# Variants of a minibinder against an Actinophytocola DUF3558 domain-containing protein

The target was a DUF3558 domain-containing protein from Actinophytocola.

Target sequence: MLSGCSDEGANPTPASEPAEQTSLVIPEVGRPLEVGADACALLDERQRRELGLPGVVRGDGDGTCDLHRDAQRPDESDYLRIVVFAEGGLADQYAQCGTLDCSRWTTDSIDGYPVIRAADELTAKYRGCKIFLGVSDTSVVTFVDVAVGSGAGGEDCARAERAAGMVLVTLG

Starting binder sequence: MSEYSLVVLLLSAGPKDPLATAKFVLKQLKKLKKDAEDRGDDKAEDYQDMIEIVERRIKRLEQ

Modelled complex:
């Protein structure tokens, strides 16, 4: 039996700690990846089509890329925002817990890279997803996915996690 | 700006300027609410709900 293929590190963080602030153990990045400032370079046209988000609506000059299902109807189209932060790692994002409600944040991993799922009342209200992907101790790629109308893909983080996996392929 | 764009902006704000972003979003939501009230649009209540969420976030950021 292939016990070595099991995800031994996928057990949940002990959820029984009733901390007044979230007390997460921030996983380390084992093999760092370099990420440039151009978030739109993280997914190519084929990867964007595979996600169902071929339309790029916003330019990438500020480390942000918006990928839409239909770029001609941005207010009626699901979209995924990808943001590159090259001035710190997951620990720097977690430091925001002094000013953000982090009580619903959890950790996970995608293809061996650490992830924080930053659920809060906004993601709940808008059927959305926010994840931080730790690509190095100094760089994080953030995915924000908000469902518009009857759209799917933000609610359970599935689309954001697929995008994160594709970004890791690009960077790898 | 649409309500969804404001949500995405707020969720994607980095650690550099989260207070300024939240204040901008609050200002835009108040405009959306006023426009909805002027039309008699029940969506004004939805905007008020988000205004309250953003006001709580601003309060935490100012501590």

All structures were computer models, and their effects on binding were predicted rather than measured.

1. As a result of Y4L+S12Q, much predicted affinity was lost. In the binder's first helix, Tyr4 had rested against the target's Tyr126, Val146 and Val148, whereas leucine kept only Val146 and lay toward Asp75 and Tyr79. Gln12 retained serine's hydrogen bond to the target's Arg81 but not its close fit. Either swap could have been responsible, and the starting design remained the running best.

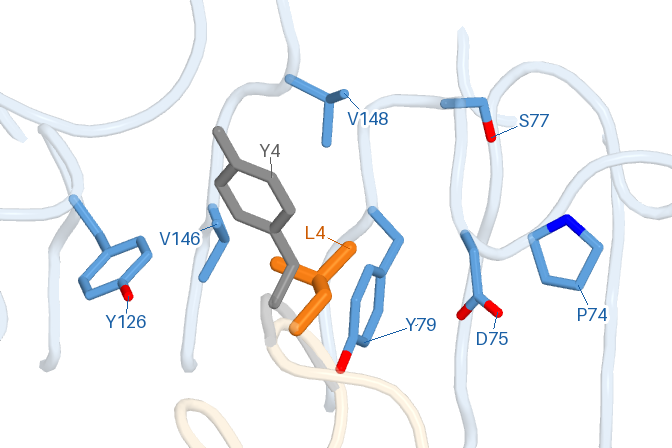
Y4L near the target's Tyr79, Tyr126 and Val146, with the old side chain gray, the new one orange and target residues blue. Throughout, dashed lines are the polar contacts of just the one model drawn; only those that persist from model to model count as bonds in the text.

2. Once K16L was made, the modelled interaction was preserved much as in the running best. Lys16, in a binder loop, had formed a salt bridge with the target's Glu87, while leucine found no lasting partner. The bridge apparently contributed little, but the swap was not kept.

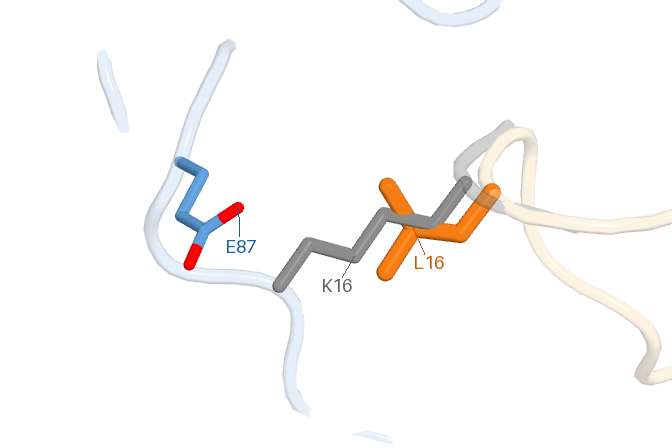
K16L with the target's Glu87.

3. It seemed that V8Q+M50I left predicted affinity where it was. Like valine, the binder's Gln8 sat against the target's strand residues Tyr79, Arg81, Val144 and Val146, and it added hydrogen bonds to the backbone of Tyr79 and Val144. These may have offset the cost of burying an amide. Ile50, in the binder's third helix, kept methionine's contact with the target's Tyr126 and also reached Lys125. Neither swap was retained.

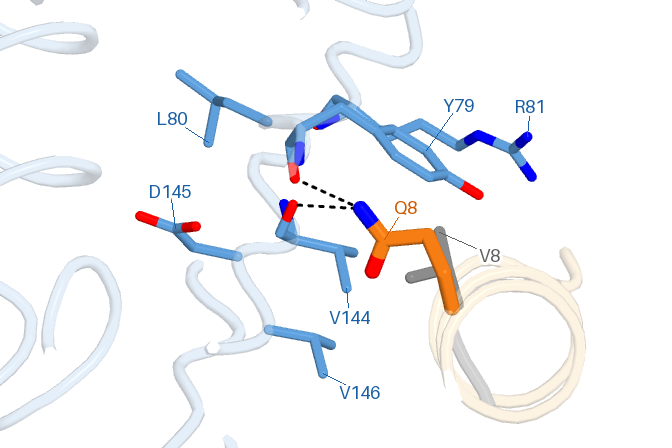
V8Q among the target's Tyr79, Arg81, Val144 and Val146.

4. With L10Q+L61T, computed binding came out about equal to the running best. The binder's Gln10 still met the target's Leu122, and Thr61 still met Thr99, suggesting that neither position strictly needed leucine. The pair was set aside.

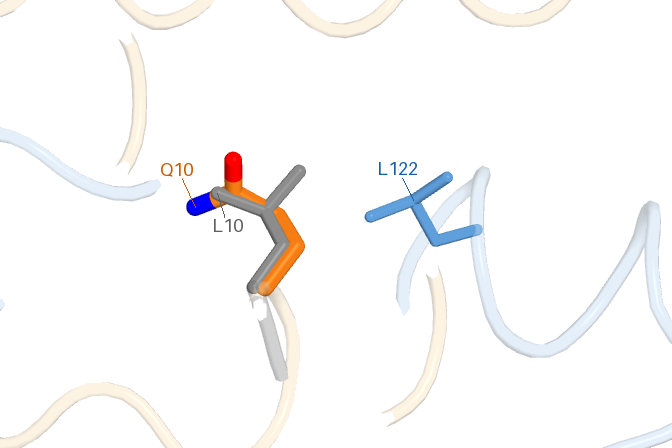
L10Q beside the target's Leu122.

5. The modelled interaction made by the P15V variant kept roughly the strength of the running best. Valine, similarly small and nonpolar, took over this binder loop's contacts with the target's Phe85 and Gln96. The proline ring seemed dispensable, though the swap was not adopted.

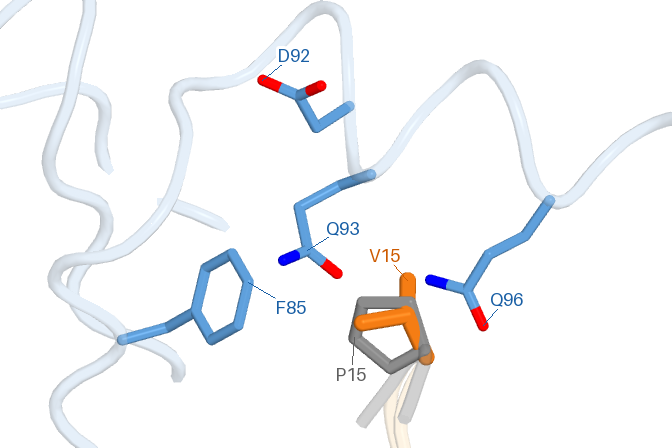
P15V near the target's Phe85 and Gln96.

6. As a result of V7A+L11F, predicted affinity fell sharply. The binder's Ala7 stayed against the target's Tyr126. Leu11 had nestled among the target's Leu122, Thr123, Lys130 and Val144; phenylalanine kept the backbone hydrogen bond to Lys130 but otherwise shifted from that residue toward Tyr126 and Val146. The binder's Ser12 also lost its fit against the target's Arg81, so the ring may have been too bulky. Both swaps were dropped.

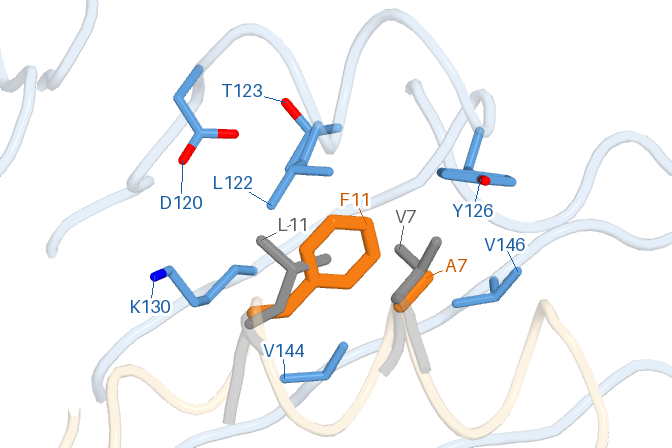
L11F and V7A near the target's Leu122, Tyr126, Lys130 and Val144.

7. Once S12L+K16R was made, the predicted interaction was severely undermined, and the pair was discarded. The binder's Leu12 touched the target's Arg81, Val83, Thr142 and Val144 but could not supply serine's hydrogen bond to Arg81. Arg16 lost the bridge to the target's Glu87. Since variant 2 had shed that bridge harmlessly, replacing the small polar serine was the likelier cause.

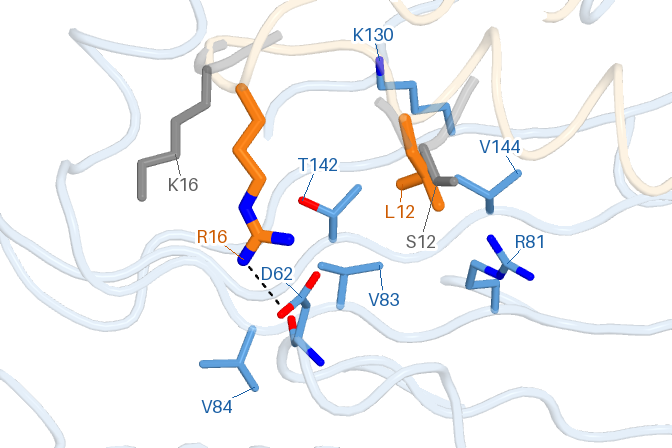
S12L and K16R, with the target's Arg81, Val83 and Val144.

8. It appeared that E3D+D49E left predicted affinity lower. The binder's shorter Asp3 still lay against the target's Tyr126 and hydrogen-bonded to it, while Glu49 turned a glancing contact with the target's Lys125 into a salt bridge. These contacts did not explain the decline, and neither swap was kept.

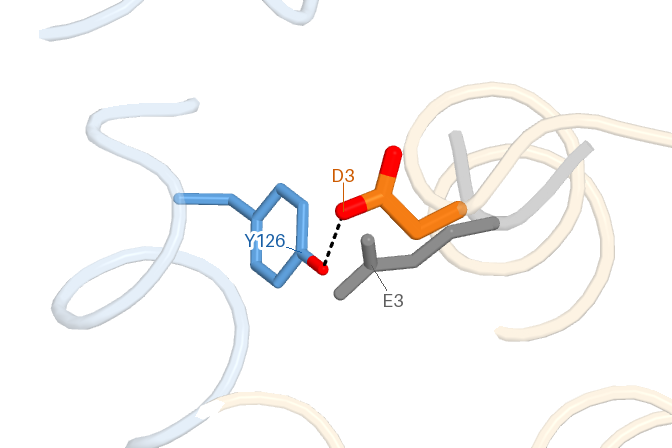
E3D beside the target's Tyr126.

9. With L11Y+R56K, computed binding came out far weaker than for the running best. The binder's Lys56 preserved arginine's salt bridge to the target's Glu121. Tyr11 added hydrogen bonds to the target's Asp120 and the backbone of Thr123, but the binder's Glu3 lost its hydrogen bond to Tyr126 and Ser12 its fit against Arg81. As in variant 6, a ring here may have unsettled the first helix. The variant was dropped.

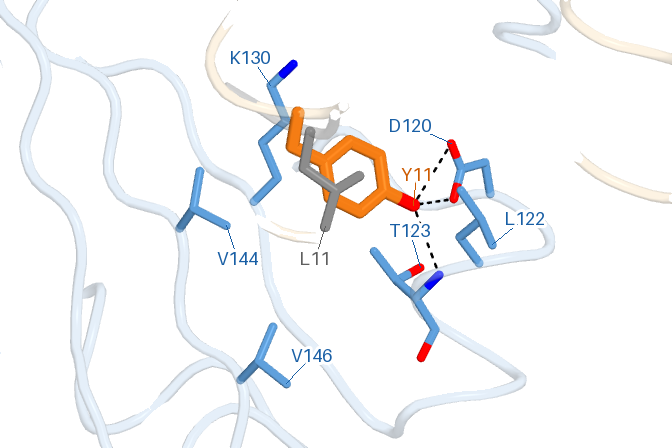
L11Y among the target's Asp120, Leu122, Thr123 and Lys130.

10. The modelled interaction made by the R60Y variant lost strength against the running best. Tyrosine kept the contact with the target's Thr99, but the binder's nearby Arg57 lost its salt bridge to Asp120. Positive charge probably suited this acidic part of the target, and Arg60 stayed.

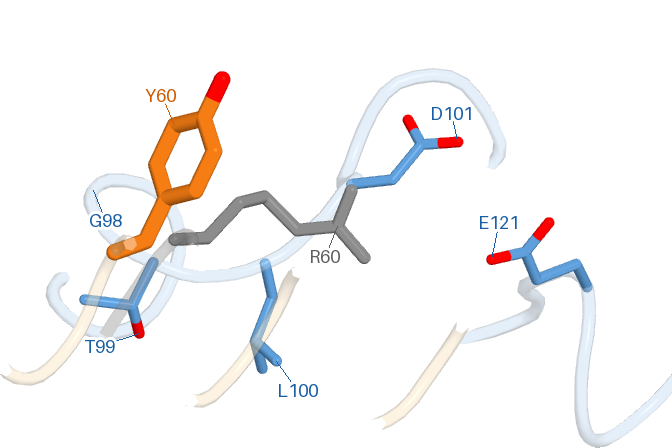
R60Y near the target's Thr99, Asp101 and Glu121.

11. As a result of V8I+L61D, predicted affinity was lost. The binder's Ile8 met the same target strand residues as valine, and Asp61 remained against the target's Thr99. An added negative charge near the target's Asp101 may have been unfavorable, but the contacts revealed no cause. Neither swap went forward.

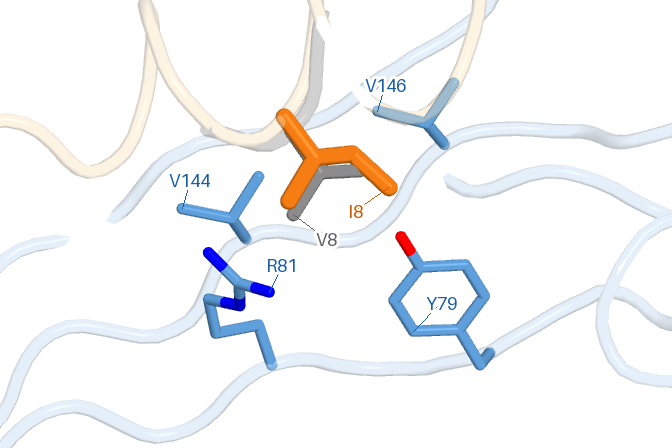
V8I against the target's Tyr79, Arg81, Val144 and Val146.

12. Once E3Q+V7A was made, the predicted interaction was strengthened, and this variant became the running best. The binder's Gln3 kept glutamate's hydrogen bond and contact with the target's Tyr126 without the charge, and the smaller Ala7 still touched that ring. The binder's Asp46 also gained a salt bridge to the target's Lys125. Neither swap could be credited alone, but alanine's presence here pointed to L11F as the problem in variant 6.

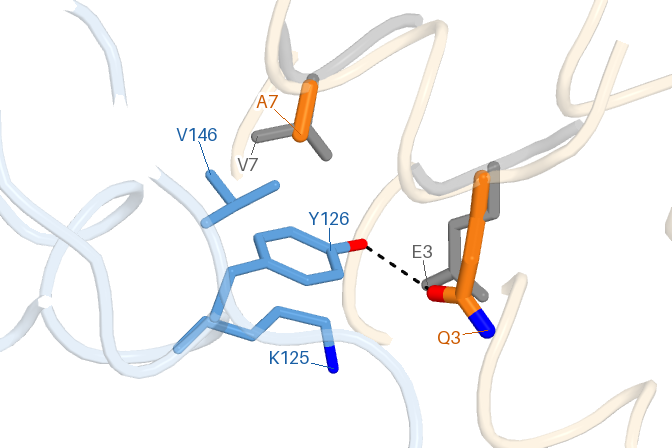
E3Q and V7A near the target's Lys125 and Tyr126.

13. It seemed that Q3R+V8A left predicted affinity much lower. The binder's Arg3 lay against the target's Tyr126 without glutamine's hydrogen bond. Ala8 reached only the target's Tyr79, giving up Arg81, Val144 and Val146 and probably leaving a gap over the strands. Either loss could have mattered, and both swaps were discarded.

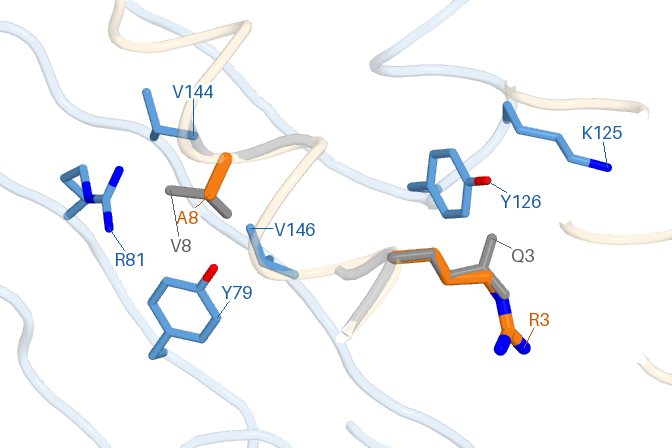
V8A and Q3R near the target's Tyr79, Arg81, Tyr126 and Val144.

14. With L10H+I53Y, computed binding came out far weaker than for the running best, and the pair was dropped. The binder's Leu10 and Ile53 had both contacted the target's Leu122, with Ile53 also meeting Glu121 and Lys125. The variant could not be placed reliably on the target, so its contacts were unknown and crowding by the rings was only a guess.

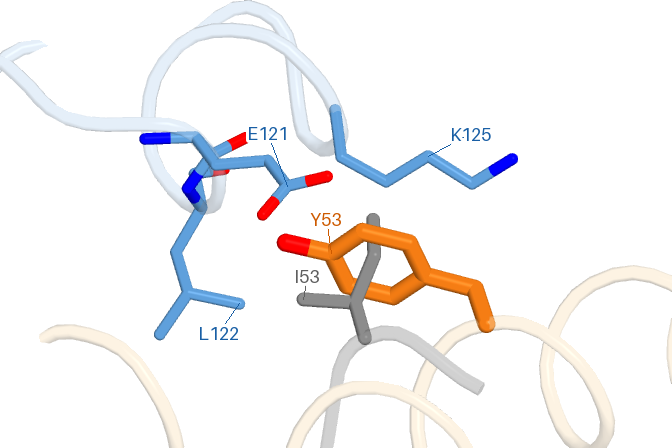
I53Y with the target's Glu121, Leu122 and Lys125.

15. The modelled interaction made by the L11V+R57I variant lost a great deal of strength against the running best. The binder's shorter Val11 kept its contacts with the target's Leu122 and Lys130 but no longer reached Thr123 or Val144. Ile57 only grazed the target's Leu122, escaping arginine's like-charge approach to Lys130 but forfeiting its salt bridge to Asp120. Both losses were plausible causes, and neither swap was kept.

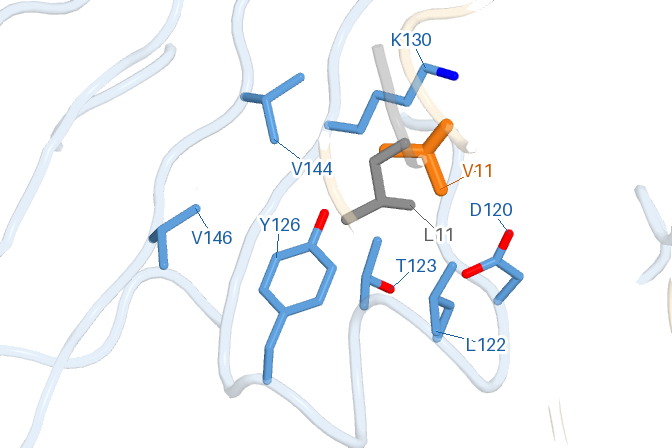
L11V among the target's Leu122, Thr123, Lys130 and Val144.

16. As a result of P18E, predicted affinity was gained, and the swap joined E3Q+V7A in the running best. Pro18, in the binder's loop, had had no stable partner, whereas glutamate reached the target's Leu100. The binder's Pro15 meanwhile left the target's Phe85. With no new salt bridge, the benefit may have come from the longer side chain's reach or a loop freed to settle differently.

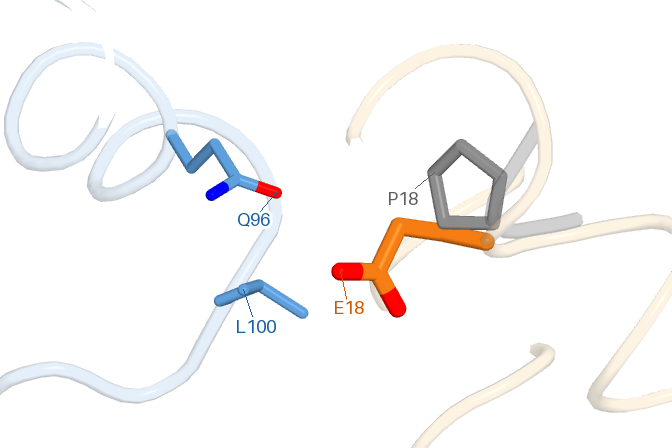
P18E near the target's Gln96 and Leu100.

17. Once V8W+L61H was made, the predicted interaction was undermined. The binder's Trp8 kept valine's partners and extended to the target's Val148, His61 stayed against Thr99, and Arg60 gained a salt bridge to Asp101. The added contacts left the decline unexplained, although tryptophan may have been too large. The pair was set aside.

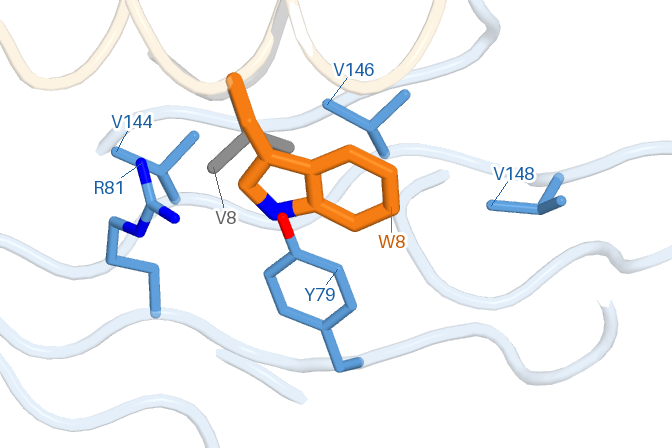
V8W against the target's Tyr79, Arg81, Val146 and Val148.

18. It appeared that E37V left predicted affinity where it was. Neither glutamate nor valine at this position in the binder's second helix made lasting contact with the target, which probably explained the indifference. The swap was not retained.

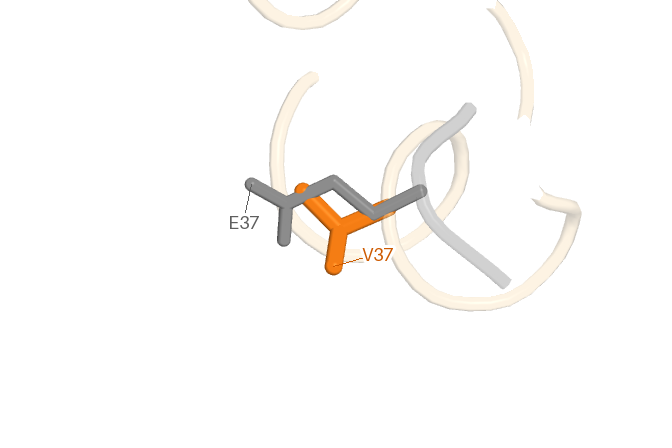
E37V, with no target residue close enough to be drawn.

19. With S5D+M50A, computed binding came out stronger than for the running best, and both swaps were kept. The binder's Ser5 had only brushed the target's Tyr79, whereas aspartate hydrogen-bonded to it. Ala50 gave up methionine's contact with the target's Tyr126 but stayed against Lys125, and the binder's Tyr4 gained contact with Val146. The new bond, the reduced bulk or both may have helped.

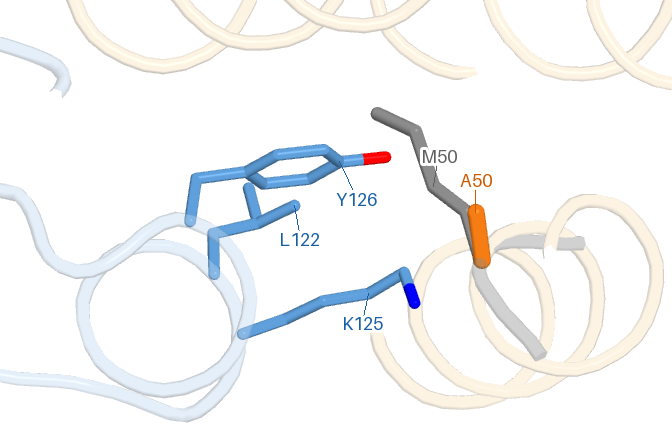
M50A near the target's Leu122, Lys125 and Tyr126.

Variant 19 was the overall best, carrying E3Q+S5D+V7A+P18E+M50A. It was predicted to bind far better than the starting design, with a confidently modelled interface, although Glu18's contact with the target's Leu100 was no longer evident.

Final binder sequence: MSQYDLAVLLLSAGPKDELATAKFVLKQLKKLKKDAEDRGDDKAEDYQDAIEIVERRIKRLEQ

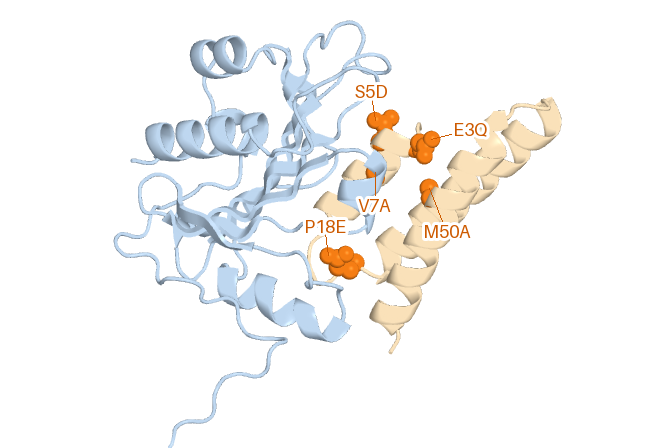
The final complex, with the target pale blue, the binder pale orange and side chains that differ from the start as orange spheres.

The predictions favored a first helix fitted closely to the target's strands and the helix bearing Leu122 and Tyr126. In the binder, that meant leucine at 11, a medium-sized residue at 8 (valine, or possibly glutamine), and Tyr4 against the target's Tyr126, Val146 and Val148. They also favored hydrogen bonds from the binder's Gln3, Asp5 and Ser12 to the target's Tyr126, Tyr79 and Arg81, respectively, with alanine sufficient at binder positions 7 and 50. In the third helix, the favored design kept Ile53 against the target's Leu122, Asp46 opposite Lys125, and arginines at 56, 57 and 60 facing Glu121, Asp120 and Asp101. Binder positions 15, 16 and 37 tolerated the swaps tried.

The predictions disfavored variants with rings or valine at binder position 11, larger residues at 12, alanine or tryptophan at 8, and tyrosine at 60, though only the last was tested alone. Extra contacts did not reliably improve predicted binding, and side-chain size and fit appeared to matter more.